Substitutions in a minibinder against the mitochondrial ATP synthase delta subunit

The starting design was an 86-residue, three-helix minibinder modelled against subunit delta of the mitochondrial ATP synthase F(1) complex from Protostomia. All structures and binding changes described here were computed, not observed in experiments.

Target sequence: MFSRAASTLVRRVSLVGTRSYSDGPMAFTFASQNQVFYNGADVRQVDVPSFSGSFGILPKHVPSLAVLKPGVLTVLEADGAAKKYFVSSGIVTINEDSSVQILAEEAAGVEELDLGAARDILSKAHSEANAATSEEAKAEALIKVEVAEELVKAAESG

Starting design: QKEPKKITKEAFEEIVDGTRDSYKKLNGTDDEKLKKIYKEKIKKVFFEFVSKHFNYSEKEKNELFNLMMYYHDRTYDIIQEAIKGR

Predicted starting complex, target first:
Amino acid sequence: MFSRAASTLVRRVSLVGTRSYSDGPMAFTFASQNQVFYNGADVRQVDVPSFSGSFGILPKHVPSLAVLKPGVLTVLEADGAAKKYFVSSGIVTINEDSSVQILAEEAAGVEELDLGAARDILSKAHSEANAATSEEAKAEALIKVEVAEELVKAAESG
Amino acid sequence: QKEPKKITKEAFEEIVDGTRDSYKKLNGTDDEKLKKIYKEKIKKVFFEFVSKHFNYSEKEKNELFNLMMYYHDRTYDIIQEAIKGR
Repeated sequence: MFSRAASTLVRRVSLVGTRSYSDGPMAFTFASQNQVFYNGADVRQVDVPSFSGSFGILPKHVPSLAVLKPGVLTVLEADGAAKKYFVSSGIVTINEDSSVQILAEEAAGVEELDLGAARDILSKAHSEANAATSEEAKAEALIKVEVAEELVKAAESG
Repeated sequence: QKEPKKITKEAFEEIVDGTRDSYKKLNGTDDEKLKKIYKEKIKKVFFEFVSKHFNYSEKEKNELFNLMMYYHDRTYDIIQEAIKGR
């Protein structure tokens, strides 16, 4: 039967060994063609819509490159506030220093979305899919349906 | 030892500034020949950035870029239409 006093000491050493009292939020930059939303700001987490699935970015995430899928991007700020943006296609880079850069071709806060327009876009996309006479035309219309569904969902959550 | 601010600025400058004009021109034309020209300019910047910072194959870079452009071509306008004041 082992005494675990050594385990307690190891835990204390680990706590003393922590390098930074600011070892929290990651440096985050997020911009579109026309606007900078964050420029090197400390944030706690970013949830990104990617083609390999939606995933959360936390400090010390492994270095990665991802392509944005049109959808909702969520930023959890250092003070605990959550900000949501609708993004077009773009890129996400996660560097080995834990900094994160996101460039979207178009981005807007979800509160800037027009719910009526989003519903009209979805209705038109469904009509295109139903009227499609080739597999290619149907596949393209279904992509528009997918994105329009995300637009409506985002505009309703605003 | 890496400097977080320096890496962040470099990454941002390489991709944002290097592609901004070409994206504006791409989105402002219906001419398929011009679209191809602007996409090639964007692709060059994307490939240079990825090659500098990541170890992806040429095939993987092409797949990522083509996927990004495929959605851009088909969805950019409806996203613009859904944003107030656009």

The binder's first two helices lay against the target's strands, and the following loop placed Phe54 and Tyr56 on target Leu65. Helix 3 ran from there to the target's helices, and the tail ended in a salt bridge between Arg86 and target Glu106. Each mutant was built from, and compared with, the best design so far, termed the template. Residues belong to the binder unless assigned to the target.

Applied to the starting design, p.Ala82Arg and p.Arg86Tyr were predicted to disfavor binding strongly. Ala82, at the end of helix 3, had rested on target Leu151 and shared a backbone hydrogen bond with target Asp114. The mutant could not be placed reliably, so a bulky charge beside that leucine and the removal of the terminal salt bridge remained only possible causes.

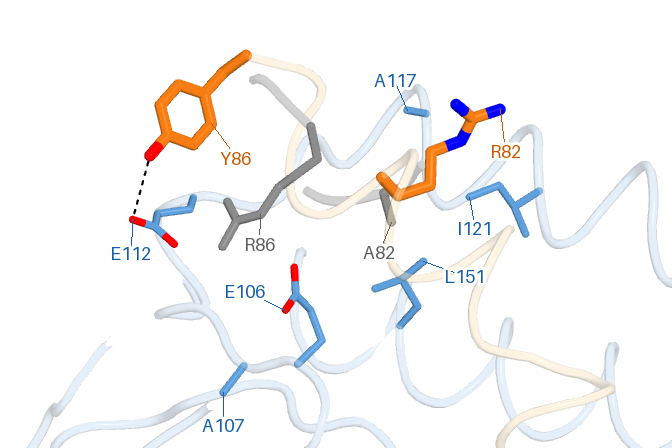
Substitutions p.Ala82Arg and p.Arg86Tyr, with old side chains in gray, new ones in orange, and target residues including Glu106 and Leu151 in blue. Only one of the repeated predictions is pictured each time, with dashes for its possible hydrogen bonds; only those that persist from model to model count as bonds in the text.

The mutant carrying p.Phe12Tyr and p.Ala82Leu was expected to bind far worse. In helix 1, Tyr12 kept target Ala31 but exchanged target Thr29 for Gln101, Ile102 and Leu103. Leu82 reached target Ala117, Ala118 and Ile121, yet its backbone hydrogen bond disappeared, and Ile78 and Ile79 left target Val147. The leucine may have wedged helix 3 away.

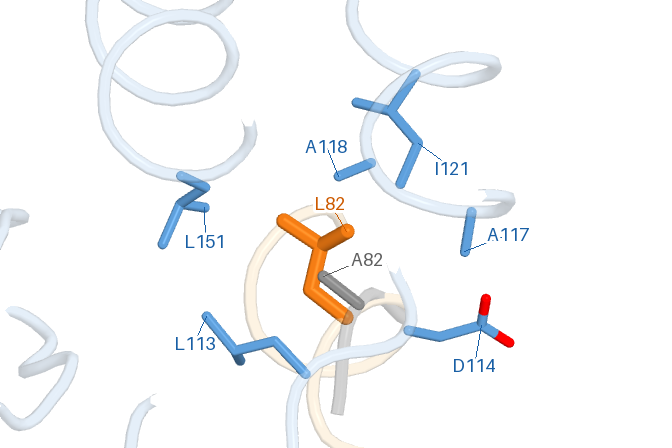
Substitution p.Ala82Leu among target Asp114, Ala117, Ala118, Ile121 and Leu151.

When p.Lys24Leu and p.Tyr56Met were assessed, computed binding was on par with that of the template, which was retained. Lys24 had only grazed target Gln33, and leucine found no lasting partner. Met56 still lay against target Leu65 without tyrosine's hydrogen bond to that backbone, suggesting that nonpolar contact could suffice here.

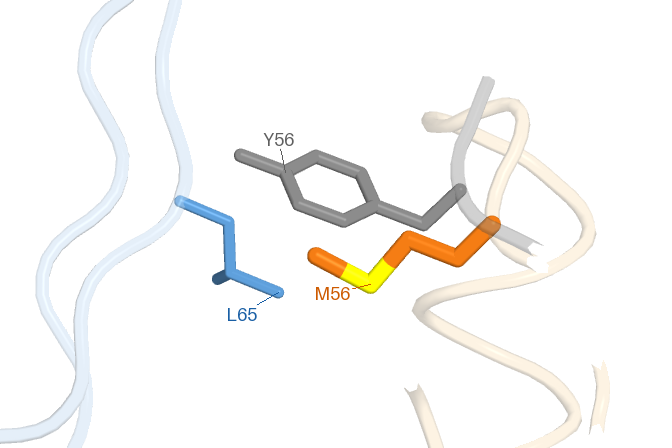
Substitution p.Tyr56Met beside target Leu65.

With p.Ile7Val and p.Leu64Lys, the binder's modelled hold on the target tightened. Val7, in the N-terminal loop, gave up contact with target Asn95. Lys64, in helix 3, preserved the packing against target Leu65 and Val67 and added a hydrogen bond to the former's backbone, while Arg86 gained one to the backbone of target Ala107. Lysine's aliphatic stem and polar tip plausibly suited this site, although its effect was not isolated. Both substitutions entered the template.

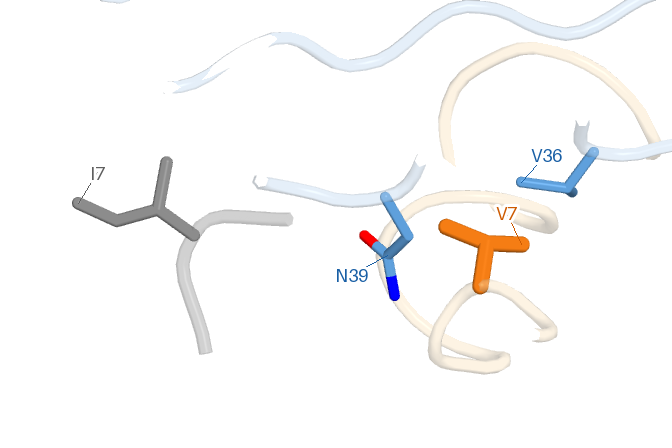
Substitution p.Ile7Val with target Val36 and Asn39, the old binder superposed on the new pose.

For p.Tyr23Ser with p.Arg86Tyr, predicted binding was much lower. Tyr23 in helix 1 had lain against target Gln33 and Glu105, and Arg86 had held target Glu106 and Ala107. Neither replacement kept a stable contact. The binder shifted, and Val16 and Arg20 lost their partners, consistent with the removal of anchoring points.

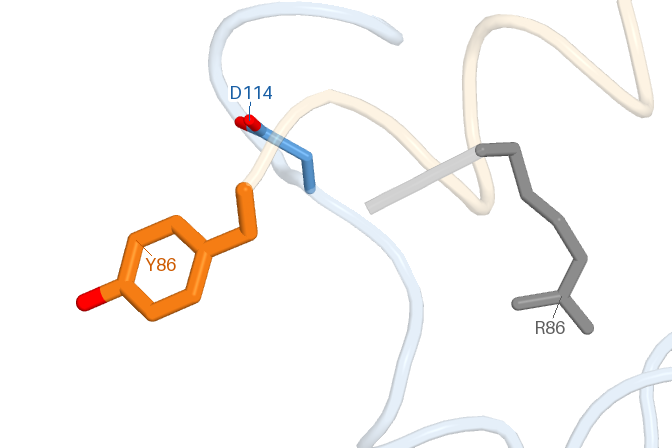
Substitution p.Arg86Tyr with target Asp114, the old binder superposed on the new pose.

Once p.Lys5Phe and p.Phe54Val were made, the computed interaction was undermined. Phe5 merely brushed target Asp97 and Ser99 from a previously unengaged loop position. Phe54 had covered target Pro63, Ser64, Leu65 and Thr93, whereas valine held none of them, probably because it lacked the ring's reach.

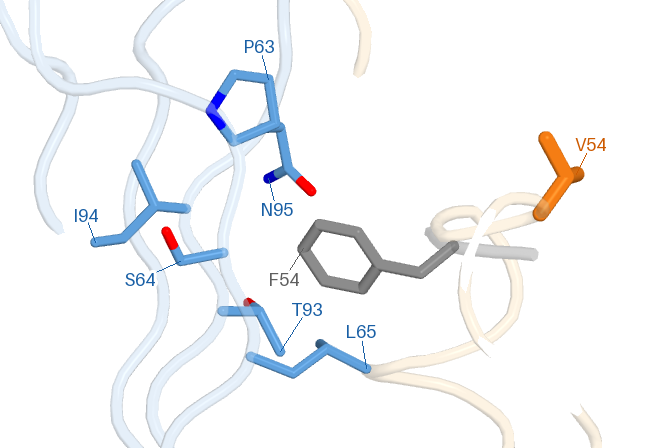
Substitution p.Phe54Val near target Pro63, Ser64, Leu65 and Thr93.

Introduced into the template, p.Phe49Asn and p.Ala82Met heavily disfavored binding in the model. Phe49 in helix 2 had contacted target Thr93, and Ala82 had sat against target Leu151. No dependable arrangement emerged for the mutant, so lost aromatic packing could not be distinguished from crowding by methionine.

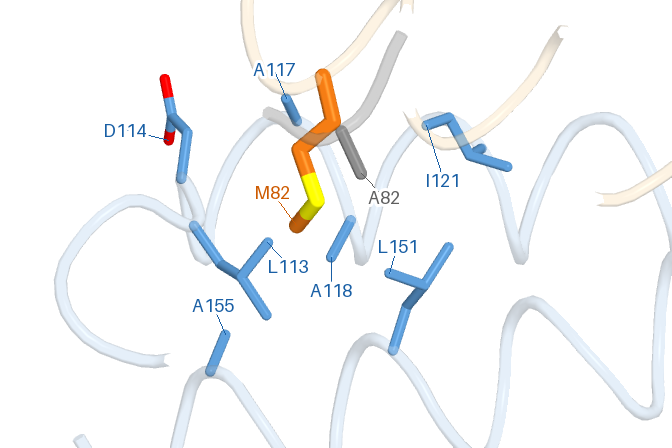
Substitution p.Ala82Met among target Asp114, Ala118, Ile121 and Leu151.

The p.Phe12Val and p.Ala82Tyr mutant was predicted to bind far worse. Phe12 had no persistent contact in this template, while Val12 touched target Gln101. Tyr82 spread over target Leu113, Ala117, Ala118 and Ile121 and bonded to the backbone of target Asp114, but left target Leu151. The binder moved and Ile79 lost target Pro70 and Val147, suggesting that the ring was too large.

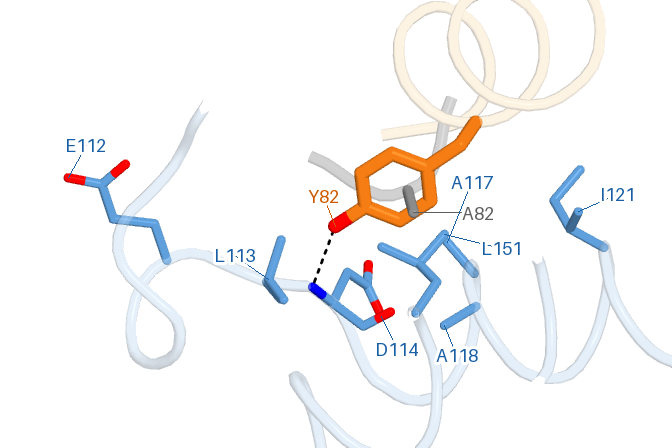
Substitution p.Ala82Tyr among target Leu113, Asp114, Ala117, Ala118 and Ile121.

On assessment of p.Pro4Asn with p.Ala82Val, modelled binding was stronger than that of the template. Loop position 4 made no lasting contact in either form. Val82 retained target Leu151 and the backbone hydrogen bond with target Asp114, and added target Leu113, Ala117 and Ala118. Valine seemed to fill a small hydrophobic recess without overfilling it, though a contribution from Asn4 could not be excluded. This mutant became the template.

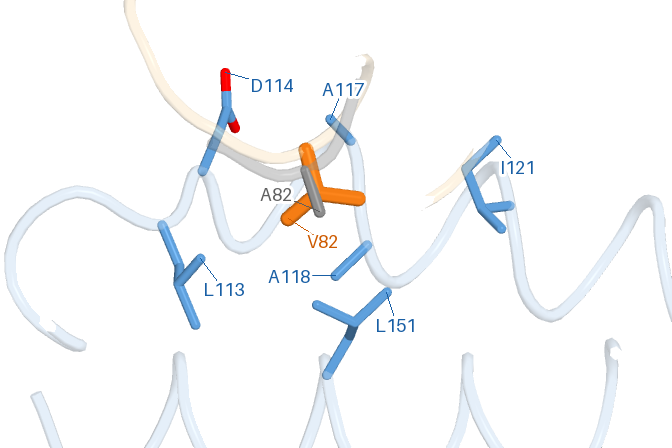
Substitution p.Ala82Val among target Leu113, Asp114, Ala117, Ala118 and Leu151.

With p.Lys6Ser and p.Glu13Thr, the predicted hold loosened greatly. Ser6, in the N-terminal loop, stayed against target Asn95 but could not reproduce lysine's salt bridge with target Asp97. Position 13 in helix 1 was unengaged before and after, although neighboring Phe12 lost target Ala31. The missing charge pair offered the most direct explanation.

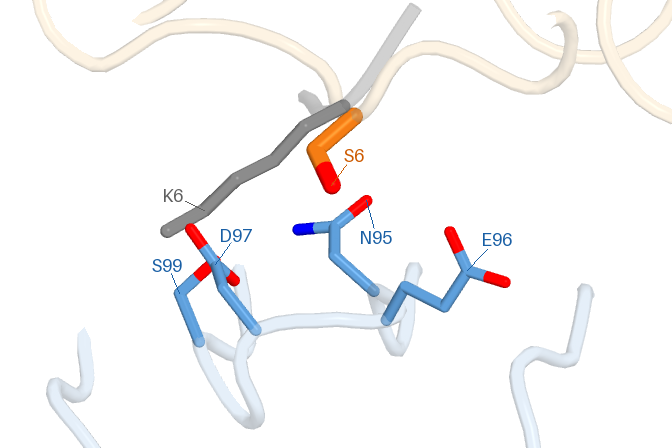
Substitution p.Lys6Ser near target Asn95 and Asp97.

For p.Phe54His with p.Arg86Leu, computed binding was far lower. Histidine, though aromatic, is smaller and more polar than phenylalanine, and it did not settle on the patch around target Leu65. Leu86 surrendered the bonds to target Glu106 and Ala107 and only skimmed target Asp114. Either loss could have contributed, as could the accompanying detachment of Lys6.

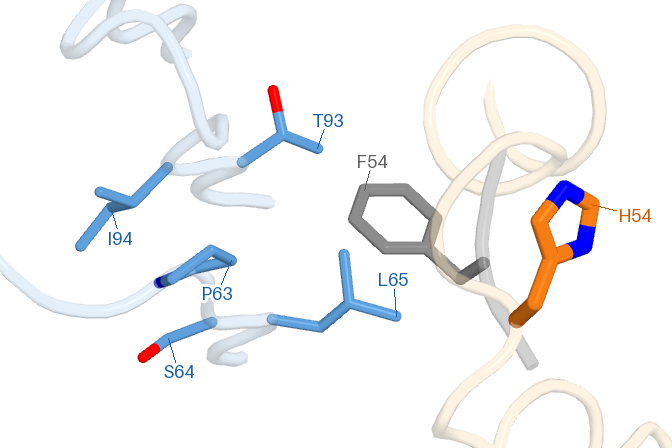
Substitution p.Phe54His near target Pro63, Ser64, Leu65 and Thr93.

Once p.Val82Tyr and p.Lys84Arg were made, the modelled interaction was severely undermined. Tyr82 kept nonpolar contacts but lost the backbone hydrogen bond with target Asp114. Arg84 formed a salt bridge with target Glu106, abandoning lysine's packing along target Glu112 to Asp114 and its backbone bond with target Glu112. The new charge pair apparently could not compensate for releasing this target loop.

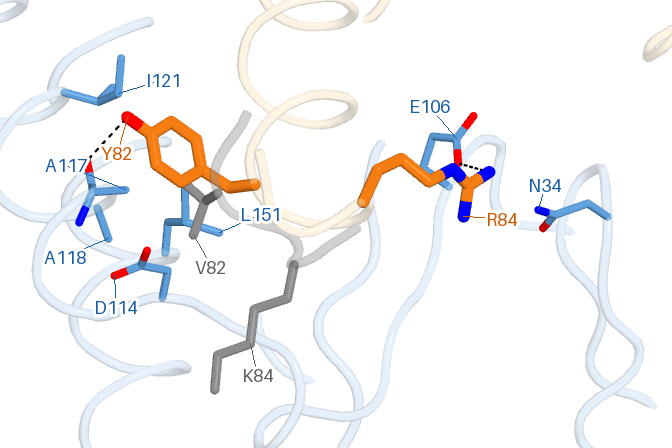
Substitutions p.Val82Tyr and p.Lys84Arg with target Glu106, Asp114, Ile121 and Leu151.

Applied to the template, p.Arg20Leu and p.Tyr56Glu were computed to disfavor binding strongly. Leu20 in helix 1 touched target Ala31 but could not supply arginine's hydrogen bond to the backbone of target Gln33. Glu56 lost tyrosine's hydrogen bond and, unlike the earlier methionine, scarcely met target Leu65, in keeping with a poor match between a carboxylate and a nonpolar surface.

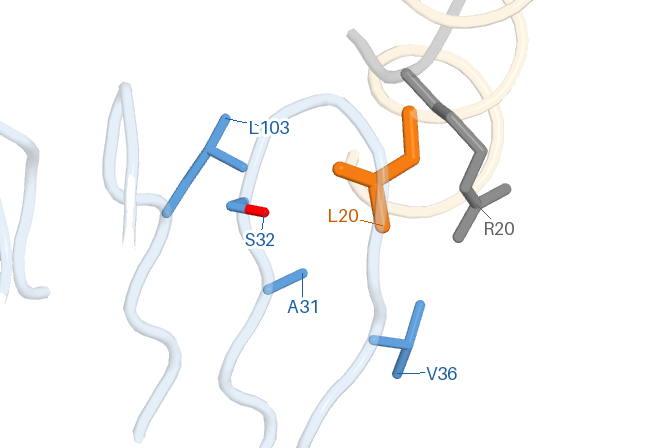
Substitution p.Arg20Leu with target Ala31, Ser32 and Leu103, the old binder superposed on the new pose.

The mutant combining p.Phe54Lys and p.Leu67Gln was expected to bind much worse. Lys54, like valine and histidine before it, vacated the patch that phenylalanine had covered. In helix 3, Gln67 kept target Phe51 but lost target Val67. New contacts from Phe49 and Val50 seemingly did not repay the loss of hydrophobic packing.

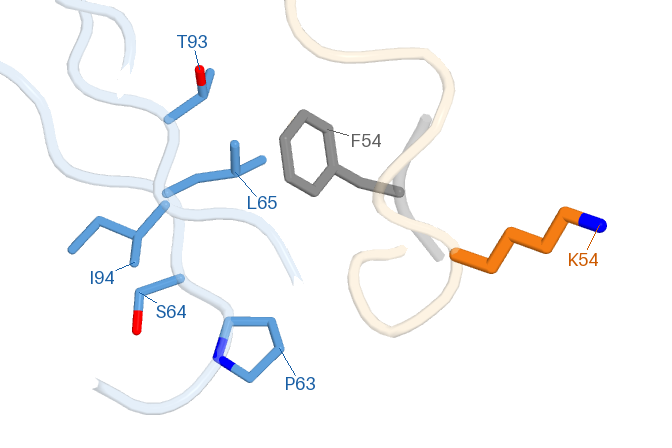
Substitution p.Phe54Lys near target Pro63, Ser64, Leu65 and Thr93.

When p.Val16Ser and p.Tyr71Leu were assessed, predicted binding roughly matched that of the template, and neither was carried forward. Ser16 in helix 1 maintained contact with target Leu103. Leu71 in helix 3 remained on target Phe51 and Pro70 while trading target Ile143 for Ser89. Both sites appeared to accept a smaller residue that preserved most of the packing.

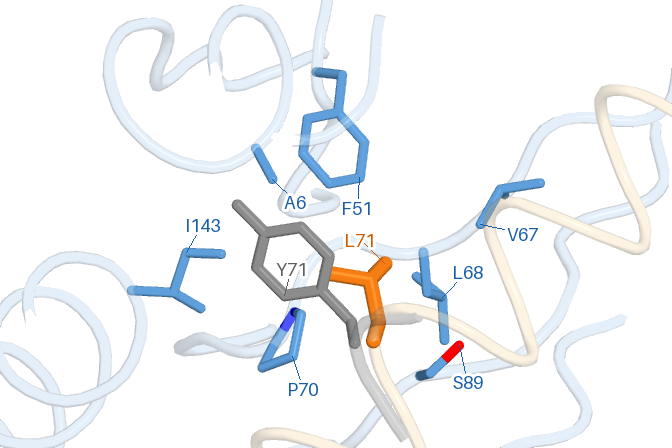
Substitution p.Tyr71Leu among target Phe51, Pro70, Ser89 and Ile143.

With p.Lys9Ser and p.Arg20Lys, the computed hold loosened sharply. Position 9 in helix 1 merely swapped a glancing contact with target Asn39 for one with target Gln101. Lys20 conserved the charge but lost the hydrogen bond to the backbone of target Gln33, and Lys6 again lost its salt bridge. Arginine's reach and hydrogen-bonding geometry may therefore have mattered more than its charge.

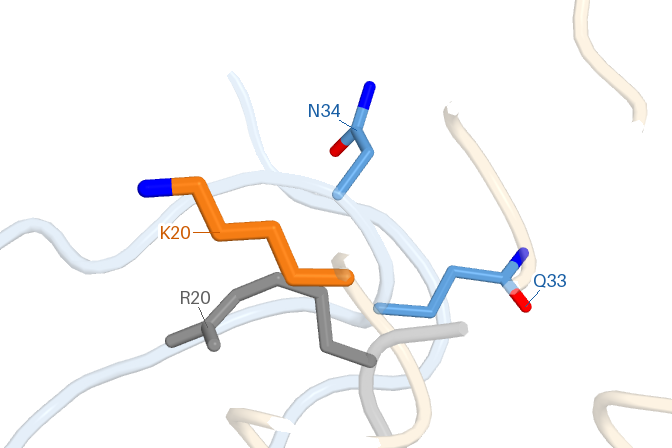
Substitution p.Arg20Lys with target Gln33 and Asn34, the old binder superposed on the new pose.

The best design overall carried p.Pro4Asn, p.Ile7Val, p.Leu64Lys and p.Ala82Val. It was predicted to bind far better than the starting design, with a confidently modelled interface.

Final design: QKENKKVTKEAFEEIVDGTRDSYKKLNGTDDEKLKKIYKEKIKKVFFEFVSKHFNYSEKEKNEKFNLMMYYHDRTYDIIQEVIKGR

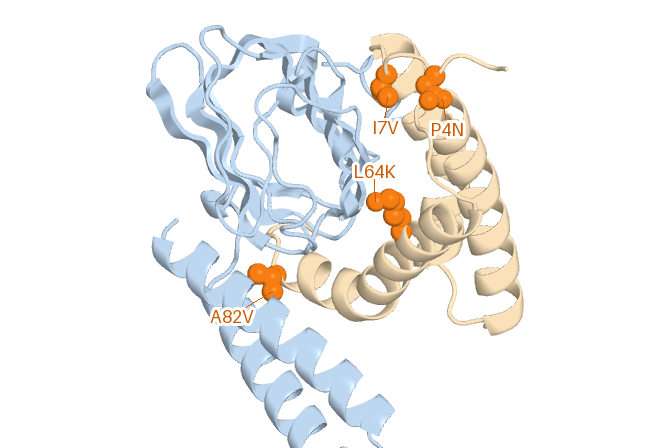
The final complex, with the target in pale blue, the binder in pale orange, and side chains differing from the start as orange spheres.

Because substitutions came in pairs, preferences at single positions remained inferences. The predictions favored a hydrophobic face on helix 3, with Leu67 against target Phe51 and Ile78 and Ile79 against target Val147, ending in a compact valine at position 82. They also favored phenylalanine at 54 and a residue capable of nonpolar packing at 56, both over target Leu65. Around this core, the preferred polar links were Lys6 to target Asp97, Arg20 to the backbone of target Gln33, Lys64 to that of target Leu65, Tyr23 to target Glu105, and Arg86 to target Glu106. The predictions argued against residues larger than valine at 82, smaller or more polar ones at 54, an acid at 56, replacement of Arg20 or Arg86, and changes that broke the backbone pairing of positions 82 and 84 with target Asp114 and Glu112.